User: The target is a bacterial anti-sigma factor antagonist: MASDVTRFNIQTIDGVTIAKFIDNRILDEATIQVIGEQMYRLVDDHGLRKVVLDFESVEHLSSAALGKLINMKKKMDAAGGQLAMCSLRSELLKIFKVTKLTKVFDIHASVEKALKGF

The starting nanobody, numbered sequentially along its chain, is: EVQLLESGGGEVQPGGSLRLSCAASGFTDRVLVSSWYRQAPGKQREWVSEIILGGYTFYAESVKGRFTISRDNAKNTLYLQMSSLRAEDTAVYYCAKLELSDDLDAKEHWGQGTLVTVKP

Backbone model:
């Protein structure tokens, strides 16, 4: 009951699920674990195959959260689905560039641009 | 303390093969990128290949199809399998690893290099 706090705002546009992070700071281990679990349920439990992760509200992200995103990408690929990301702030996008994750993830400036790839 | 120790360099004839190794130790944070670079005499250091978080691999166009990057997590060792070697592959080869802290402080670590000589 008290642990059922939703970590994503969900909406659907033209058959694509937009999962917008609610948290501004994704830093501590417990928060990262809960976010990862809720994110994976989009594929595992709800059967969603067209997902955009929207980072508009996210100001800070720890390196541990990058592992959860990689696992989400692998899970979506194994399910034959399509995953995009959007609205990363410049500080976070720099980390994705330095770690070469821009070569792995389909990253867009906005939700609108991400949706065009579906 | 972080240590990267390359080995496996040497002399080889054109068309030959070598496997480079990079033994790593001392990391306390997550390593997100492991790379091979090379530097030929009088040239700038150039990127050759990398393996990143999740096991994705990437190659410079000049080595694609001839070089294969891999790692053995149990031995904490990064490899570069080089085949169909050419004179232009002659260089000192460096192992590099990007360590990233939970606070997103990036630290780049470099080995001392191992010399690969492909005879003309």
């Amino acid at each position: 009951m008290a642990s059922d706090v939703t970590r994503f705002n969900i909406q659907t546009i033209d058959g694509v699920t937009i999962a917008k992070f609610i948290d501004n700071r994704i830093l501590d281990e417990a928060t990262i674990q809960v976010i990862g679990e809720q994110m994976y349920r989009l594929v595992d439990d709800h059967g969603l195959r067209k997902v955009v992760l929207d980072f508009e509200s996210v100001e800070h992200l720890s390196s541990a959260a990058l592992g959860k995103l990689i696992n989400m990408k692998k899970k979506m690929d194994a399910a034959g689905g399509q995953l995009a990301m959007c609205s990363l702030r410049s500080e976070l996008l720099k980390i994705f560039k330095v770690t070469k994750l821009t070569k792995v993830f389909d990253i867009h400036a906005s939700v609108e641009k991400a949706l065009k790839g579906f | 303390e972080v240590q990267l120790l390359e080995s496996g360099g040497g002399e080889v004839q054109p068309g030959g093969s070598l496997r480079l190794s990079c033994a790593a130790s001392g990391f306390t944070d997550r390593v997100l990128v492991s790379s091979w670079y090379r530097q030929a005499p009088g040239k700038q250091r150039e990127w050759v290949s990398e393996i990143i978080l999740g096991g994705y691999t990437f190659y410079a166009e000049s080595v694609k199809g001839r070089f294969t990057i891999s790692r053995d997590n149990a031995k904490n060792t990064l490899y570069l399998q080089m085949s169909s070697l050419r004179a232009e592959d002659t260089a000192v080869y460096y192992c590099a690893k990007l360590e990233l802290s939970d606070d997103l402080d990036a630290k780049e670590h470099w080995g001392q290099g191992t010399l690969v000589t492909v005879k003309p």

All structures and outcomes here are computed predictions, with no lab measurement behind them.

The first variant is D103Q, in the binder's CDR3. The starting design has no reliable pose, so Asp103 has no contacts to assign. What's the predicted effect on binding?

Expert: Neutral. Gln103 makes no lasting contact with the target, and removing the charge brings no evident benefit in this sequence. The starting design remains the incumbent, the best so far, on which the next edit is made.

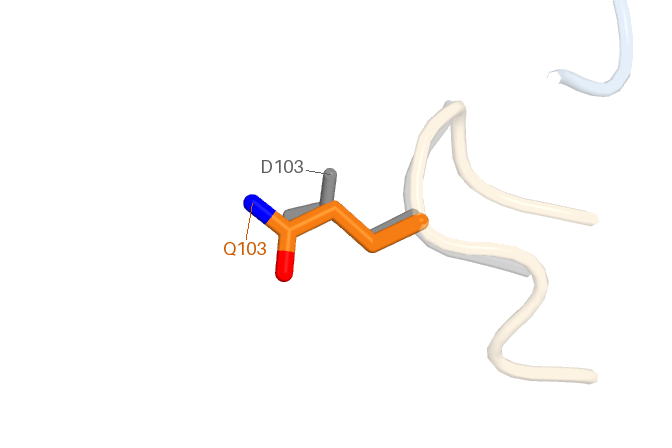
D103Q, with the old side chain gray and the new one orange; target residues, blue in close-ups, are too distant to appear. Only one of the repeated predictions is pictured each time, with dashes for its possible hydrogen bonds; only those that persist from model to model count as bonds in the text.

User: Is G54W, which replaces a CDR2 glycine whose contacts are equally uncertain, likely to strengthen binding?

Expert: No, it is predicted to weaken it. The binder still has no dependable placement, so contacts can't explain the drop. Gly54 stays.

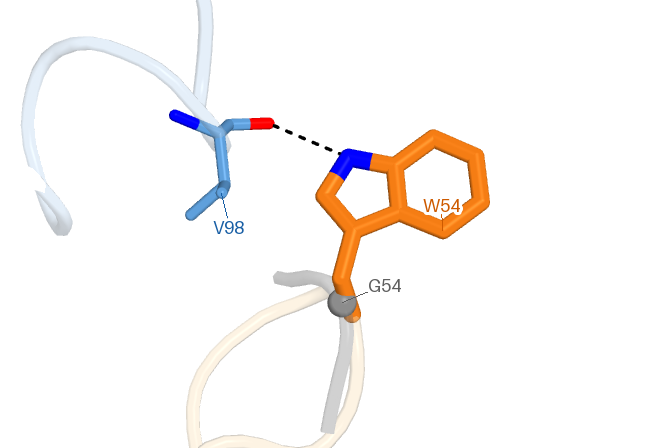
G54W near target Val98, with the old binder laid onto the new pose.

User: True or false: G54K, at the same glycine, makes the nanobody a weaker binder.

Expert: True, it is modelled as weaker, and the pose remains unresolved. Since both an aromatic and a flexible, charged side chain do worse, the loop may need glycine's small size or backbone freedom.

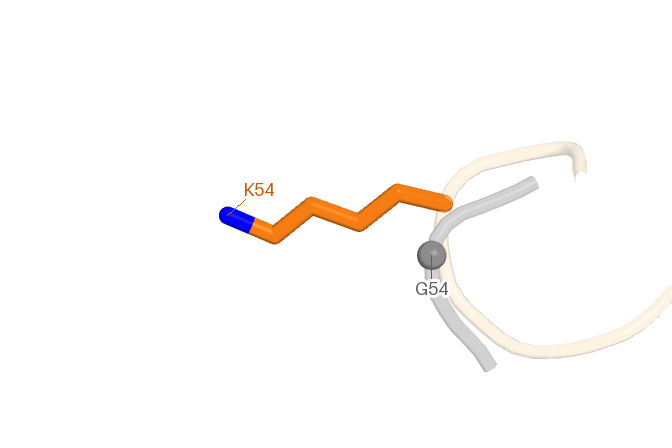
G54K, with the old binder laid onto the new pose and no target residue near enough to draw.

User: D102P changes Asp102 in CDR3, also without assignable contacts. What's the expected effect on binding?

Expert: Positive. Pro102 lightly brushes target Ser62 and Ser63. Proline restricts the backbone and may hold CDR3 in a shape that suits this patch, though losing the aspartate's charge could also matter. This variant becomes the incumbent.

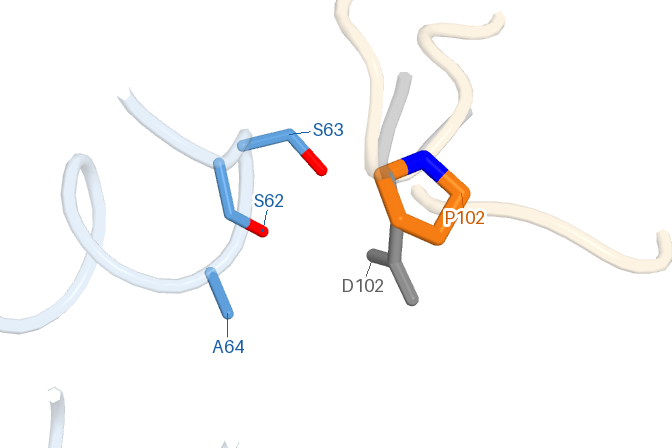
D102P beside target Ser62, Ser63 and Ala64.

User: Phe58 in CDR2 rests against target Lys103. Is F58S likely to strengthen binding?

Expert: No, predicted binding weakens, and the pose becomes uncertain. An aromatic ring can cover the hydrocarbon stretch of a lysine side chain, which small, polar serine probably cannot do. Phe58 is kept.

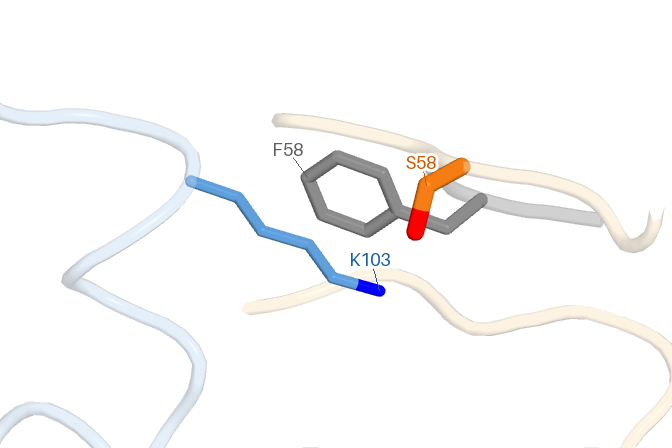
F58S beside target Lys103.

User: With Pro102 in place, binder Asp103 has no stable contact with the target. True or false: D103Q now weakens binding.

Expert: False, predicted binding becomes far stronger. Gln103 has no consistent partner either, but binder Tyr56 gains packing against target Ile70. The benefit seems indirect, perhaps through loop shape or charge. The same edit is neutral in the starting design, so its value appears to depend on Pro102. The incumbent is now D102P/D103Q.

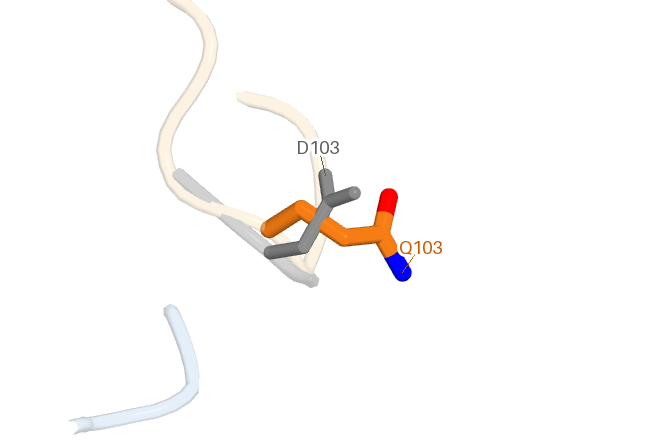
D103Q, with no target residue close enough to show.

User: Leu100 in CDR3 lies against target Ser63. What does L100N do to predicted binding?

Expert: The effect is strongly negative. Asn100 still meets Ser63, but contacts disappear elsewhere: binder Val33 leaves target Lys100, binder Glu50 loses its salt bridge to target Lys103, and binder Tyr56 leaves target Ile70. Trading leucine's nonpolar shape for an amide seems to disturb how the whole nanobody sits.

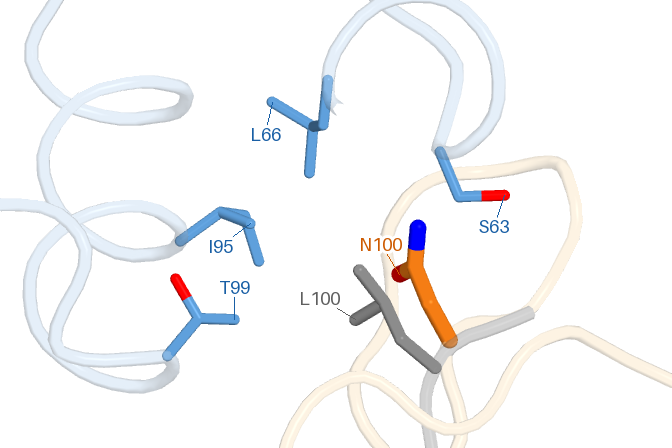
L100N among target Ser63, Leu66, Ile95 and Thr99.

User: Glu50 in CDR2 packs against target Lys100 and forms that salt bridge with Lys103. Is E50Y likely to improve binding?

Expert: No, it is expected to weaken it greatly, and no convincing pose remains. Tyrosine removes a negative charge beside two lysines and adds a bulky ring, and either could contribute. The incumbent stands.

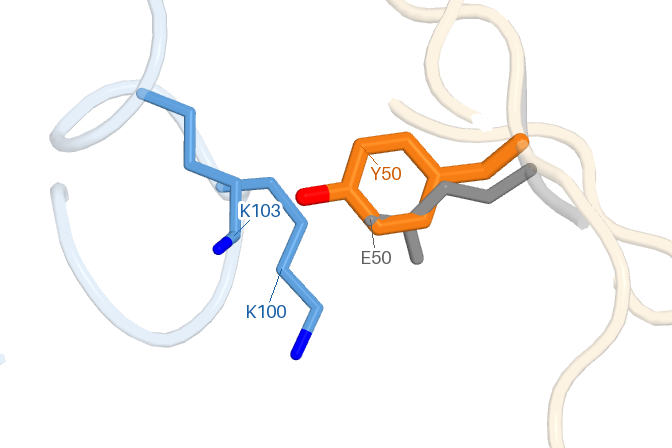
E50Y beside target Lys100 and Lys103.

User: Tyr56 in CDR2 contacts target Ile70, Lys74 and Val104. True or false: Y56L makes a weaker binder.

Expert: True, much weaker in the prediction, with no trustworthy placement. Leucine is hydrophobic too, but probably lacks the reach and flat face that let tyrosine span these helical residues.

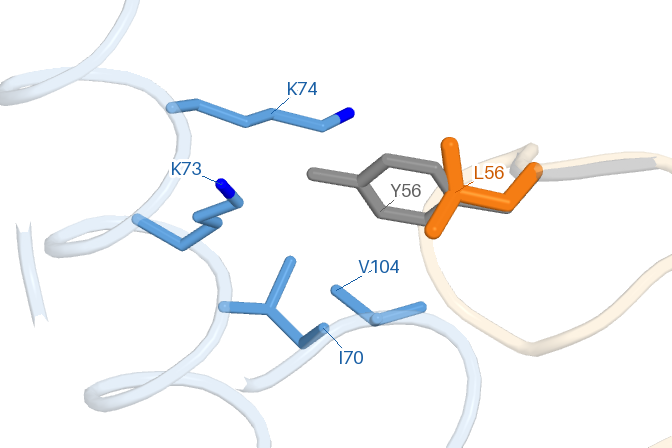
Y56L laid onto the earlier design's pose, near target Ile70, Lys73, Lys74 and Val104.

User: Thr57 in CDR2 makes no persistent target contact. What's the computed effect of T57I?

Expert: Positive. Ile57 doesn't settle against the target either, so contacts don't explain the gain. Isoleucine suits extended backbones and might steady the stretch carrying binder Tyr56 and Phe58. The incumbent becomes T57I/D102P/D103Q.

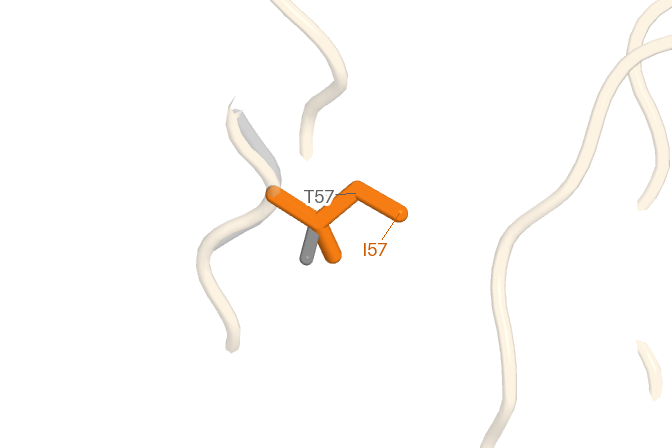
T57I, with no target residue within drawing distance.

User: Binder Leu100 now touches both Ser63 and Ile95 on the target. Is L100I likely to strengthen binding?

Expert: No, modelled binding is weaker. Ile100 only grazes target Ser63 and Thr99, although binder Leu104 picks up target Ser62. Isoleucine branches closer to the backbone and may fit this space less well. Its penalty is milder than asparagine's, suggesting that both shape and nonpolar character count. Leu100 stays.

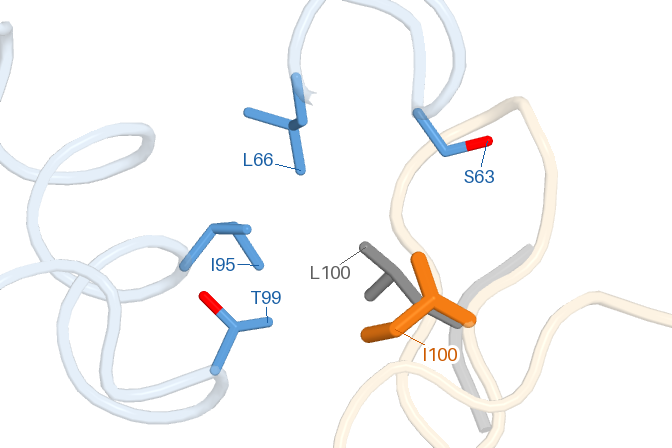
L100I among target Ser63, Leu66, Ile95 and Thr99.

User: Leu104 in CDR3 nestles against target Leu61, Ser63 and Ile95. True or false: L104A weakens binding.

Expert: True, predicted binding falls sharply, and the binder can't be placed with confidence. Alanine's methyl group is probably too short to bridge the target's nonpolar Leu61 and Ile95.

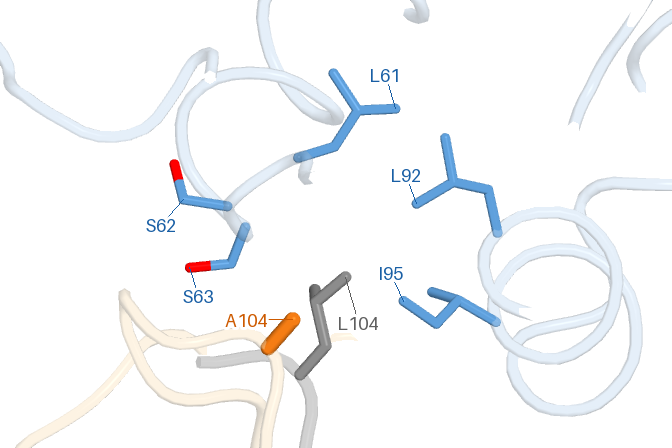
L104A among target Leu61, Ser62, Ser63, Leu92 and Ile95.

User: Val33 in CDR1 sits against target Thr99 and Lys100. What's the predicted effect of V33A?

Expert: Strongly negative, leaving the pose in doubt. The edit removes little material, but valine's branches probably provide a close fit where the target's helix gives way to a loop.

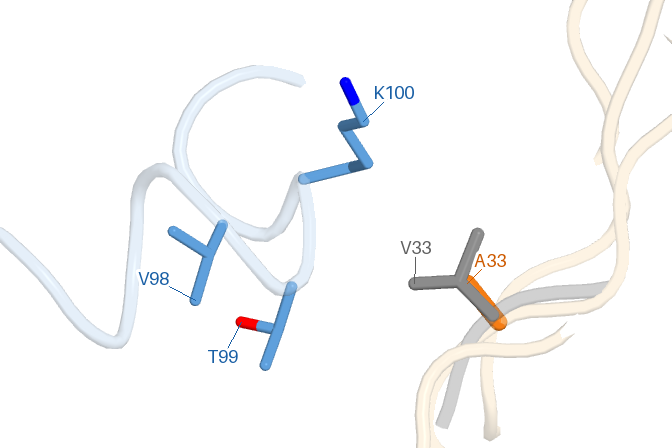
V33A laid onto the earlier design's pose, beside target Val98, Thr99 and Lys100.

User: Is L104N likely to strengthen binding? It replaces the binder leucine that touches target Leu61, Ser63 and Ile95.

Expert: No, binding is expected to be far weaker. Asn104 hydrogen-bonds to the backbone of Leu61 and still touches Ile95, but binder Pro102 loses its backbone-to-backbone hydrogen bond with target Ser63. Taken with the alanine result, this suggests the site needs nonpolar bulk, which a new hydrogen bond doesn't replace.

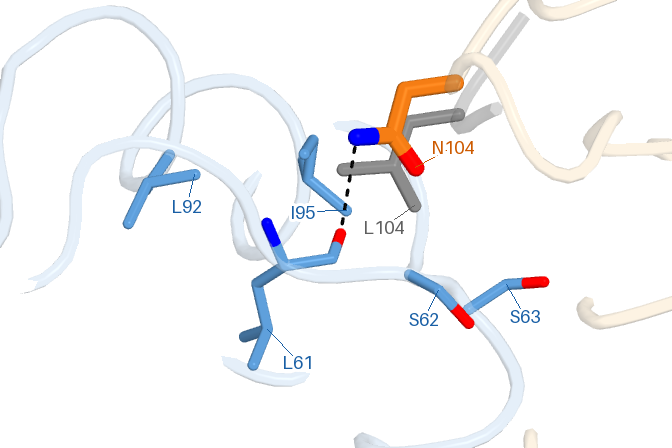
L104N among target Leu61, Ser62, Ser63, Leu92 and Ile95.

User: True or false: Y56D, replacing the binder's ring against target Ile70, Lys74 and Val104, weakens binding.

Expert: True, the predicted loss is large, and no clear pose emerges. Aspartate could in principle pair with Lys74, but it is short and brings charge toward nonpolar Ile70 and Val104. As with leucine, the missing ring is a likely cause.

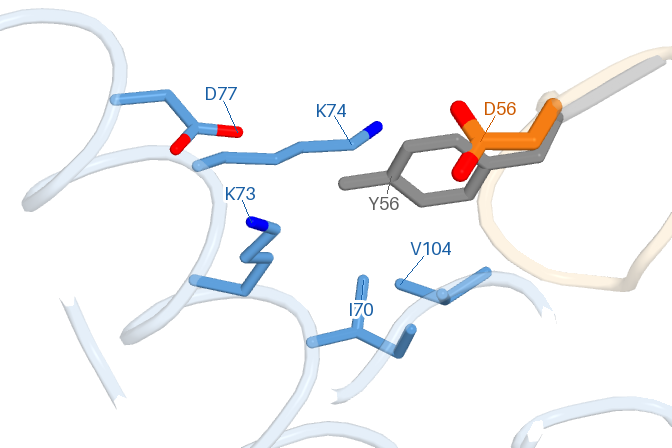
Y56D laid onto the earlier design's pose, near target Ile70, Lys73, Lys74, Asp77 and Val104.

User: F58G removes the binder side chain lying along target Lys103. What's the expected effect?

Expert: Strongly negative, with no reliable placement. Like serine, glycine gives up the ring's packing surface, and it may also loosen the backbone. The incumbent is unchanged.

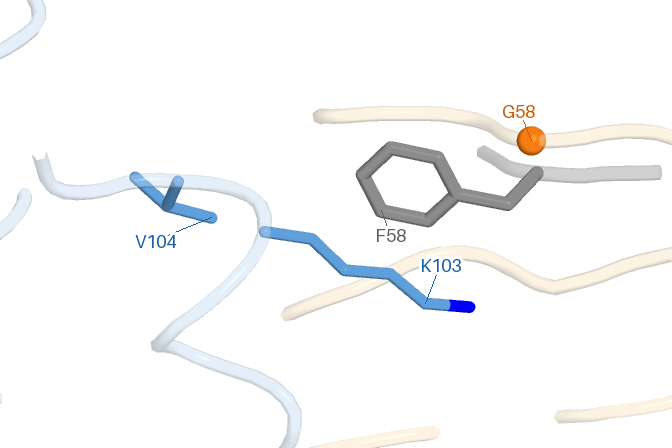
F58G beside target Lys103 and Val104.

User: Binder Glu50 touches target Lys100 and pairs with the charge of Lys103. Is E50Q likely to strengthen binding?

Expert: No, it is predicted to weaken it. Gln50 hydrogen-bonds to Lys103, but the salt bridge and the packing against Lys100 are gone. Glutamine is nearly the same size as glutamate, so the charge itself probably matters. Keeping a polar link may explain why it costs less than tyrosine.

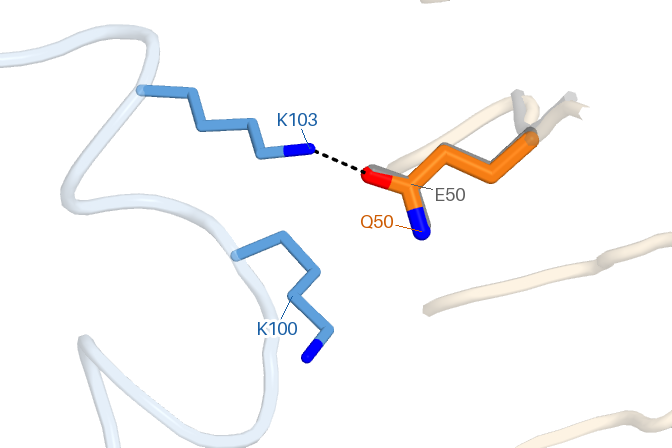
E50Q beside target Lys100 and Lys103.

User: Which design ranks best overall?

Expert: T57I/D102P/D103Q, which ranks far above the start and has a confidently predicted interface: EVQLLESGGGEVQPGGSLRLSCAASGFTDRVLVSSWYRQAPGKQREWVSEIILGGYIFYAESVKGRFTISRDNAKNTLYLQMSSLRAEDTAVYYCAKLELSPQLDAKEHWGQGTLVTVKP

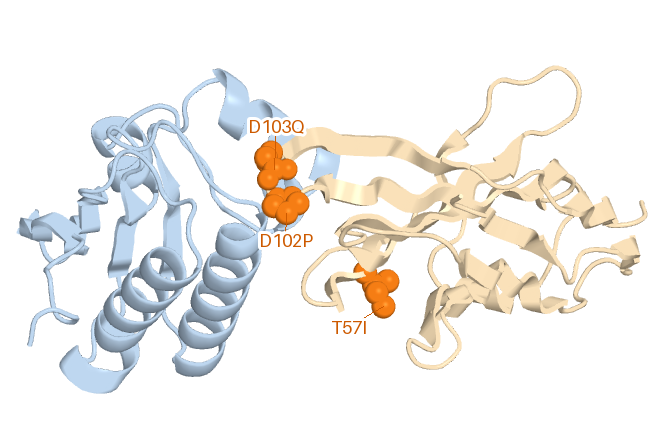
The final complex, with the target pale blue, the binder pale orange and the side chains changed by T57I/D102P/D103Q as orange spheres.

User: What does this target want from a binder?

Expert: The predictions favor well-fitted nonpolar packing together with a salt bridge. In CDR2, that means an aromatic Tyr56 across target Ile70, Lys74 and Val104, with an aromatic Phe58 and a negatively charged Glu50 both meeting target Lys103. In CDR1, it means branched Val33 against target Thr99 and Lys100. In CDR3, leucines at 100 and 104 cover the target patch around Leu61, Ser63 and Ile95. Binder Leu32, Ile52, Leu53 and Leu98 add packing, though no variant tests them.

The backbone contributes too. In the final model, binder Gly54 makes a backbone hydrogen bond to target Lys74, while binder Ser101 and Pro102 make them to target Ser63, with Pro102 also reaching Ser62. The predictions favor glycine at 54 and proline at 102, supported by Ile57 and, once the proline is present, Gln103, although neither of those two holds a target contact.

They argue against shrinking binder residues 33, 58 or 104, putting asparagine in place of either tested leucine, shifting the branch at 100, giving up the ring at 56, neutralizing Glu50 or adding a large side chain at 54.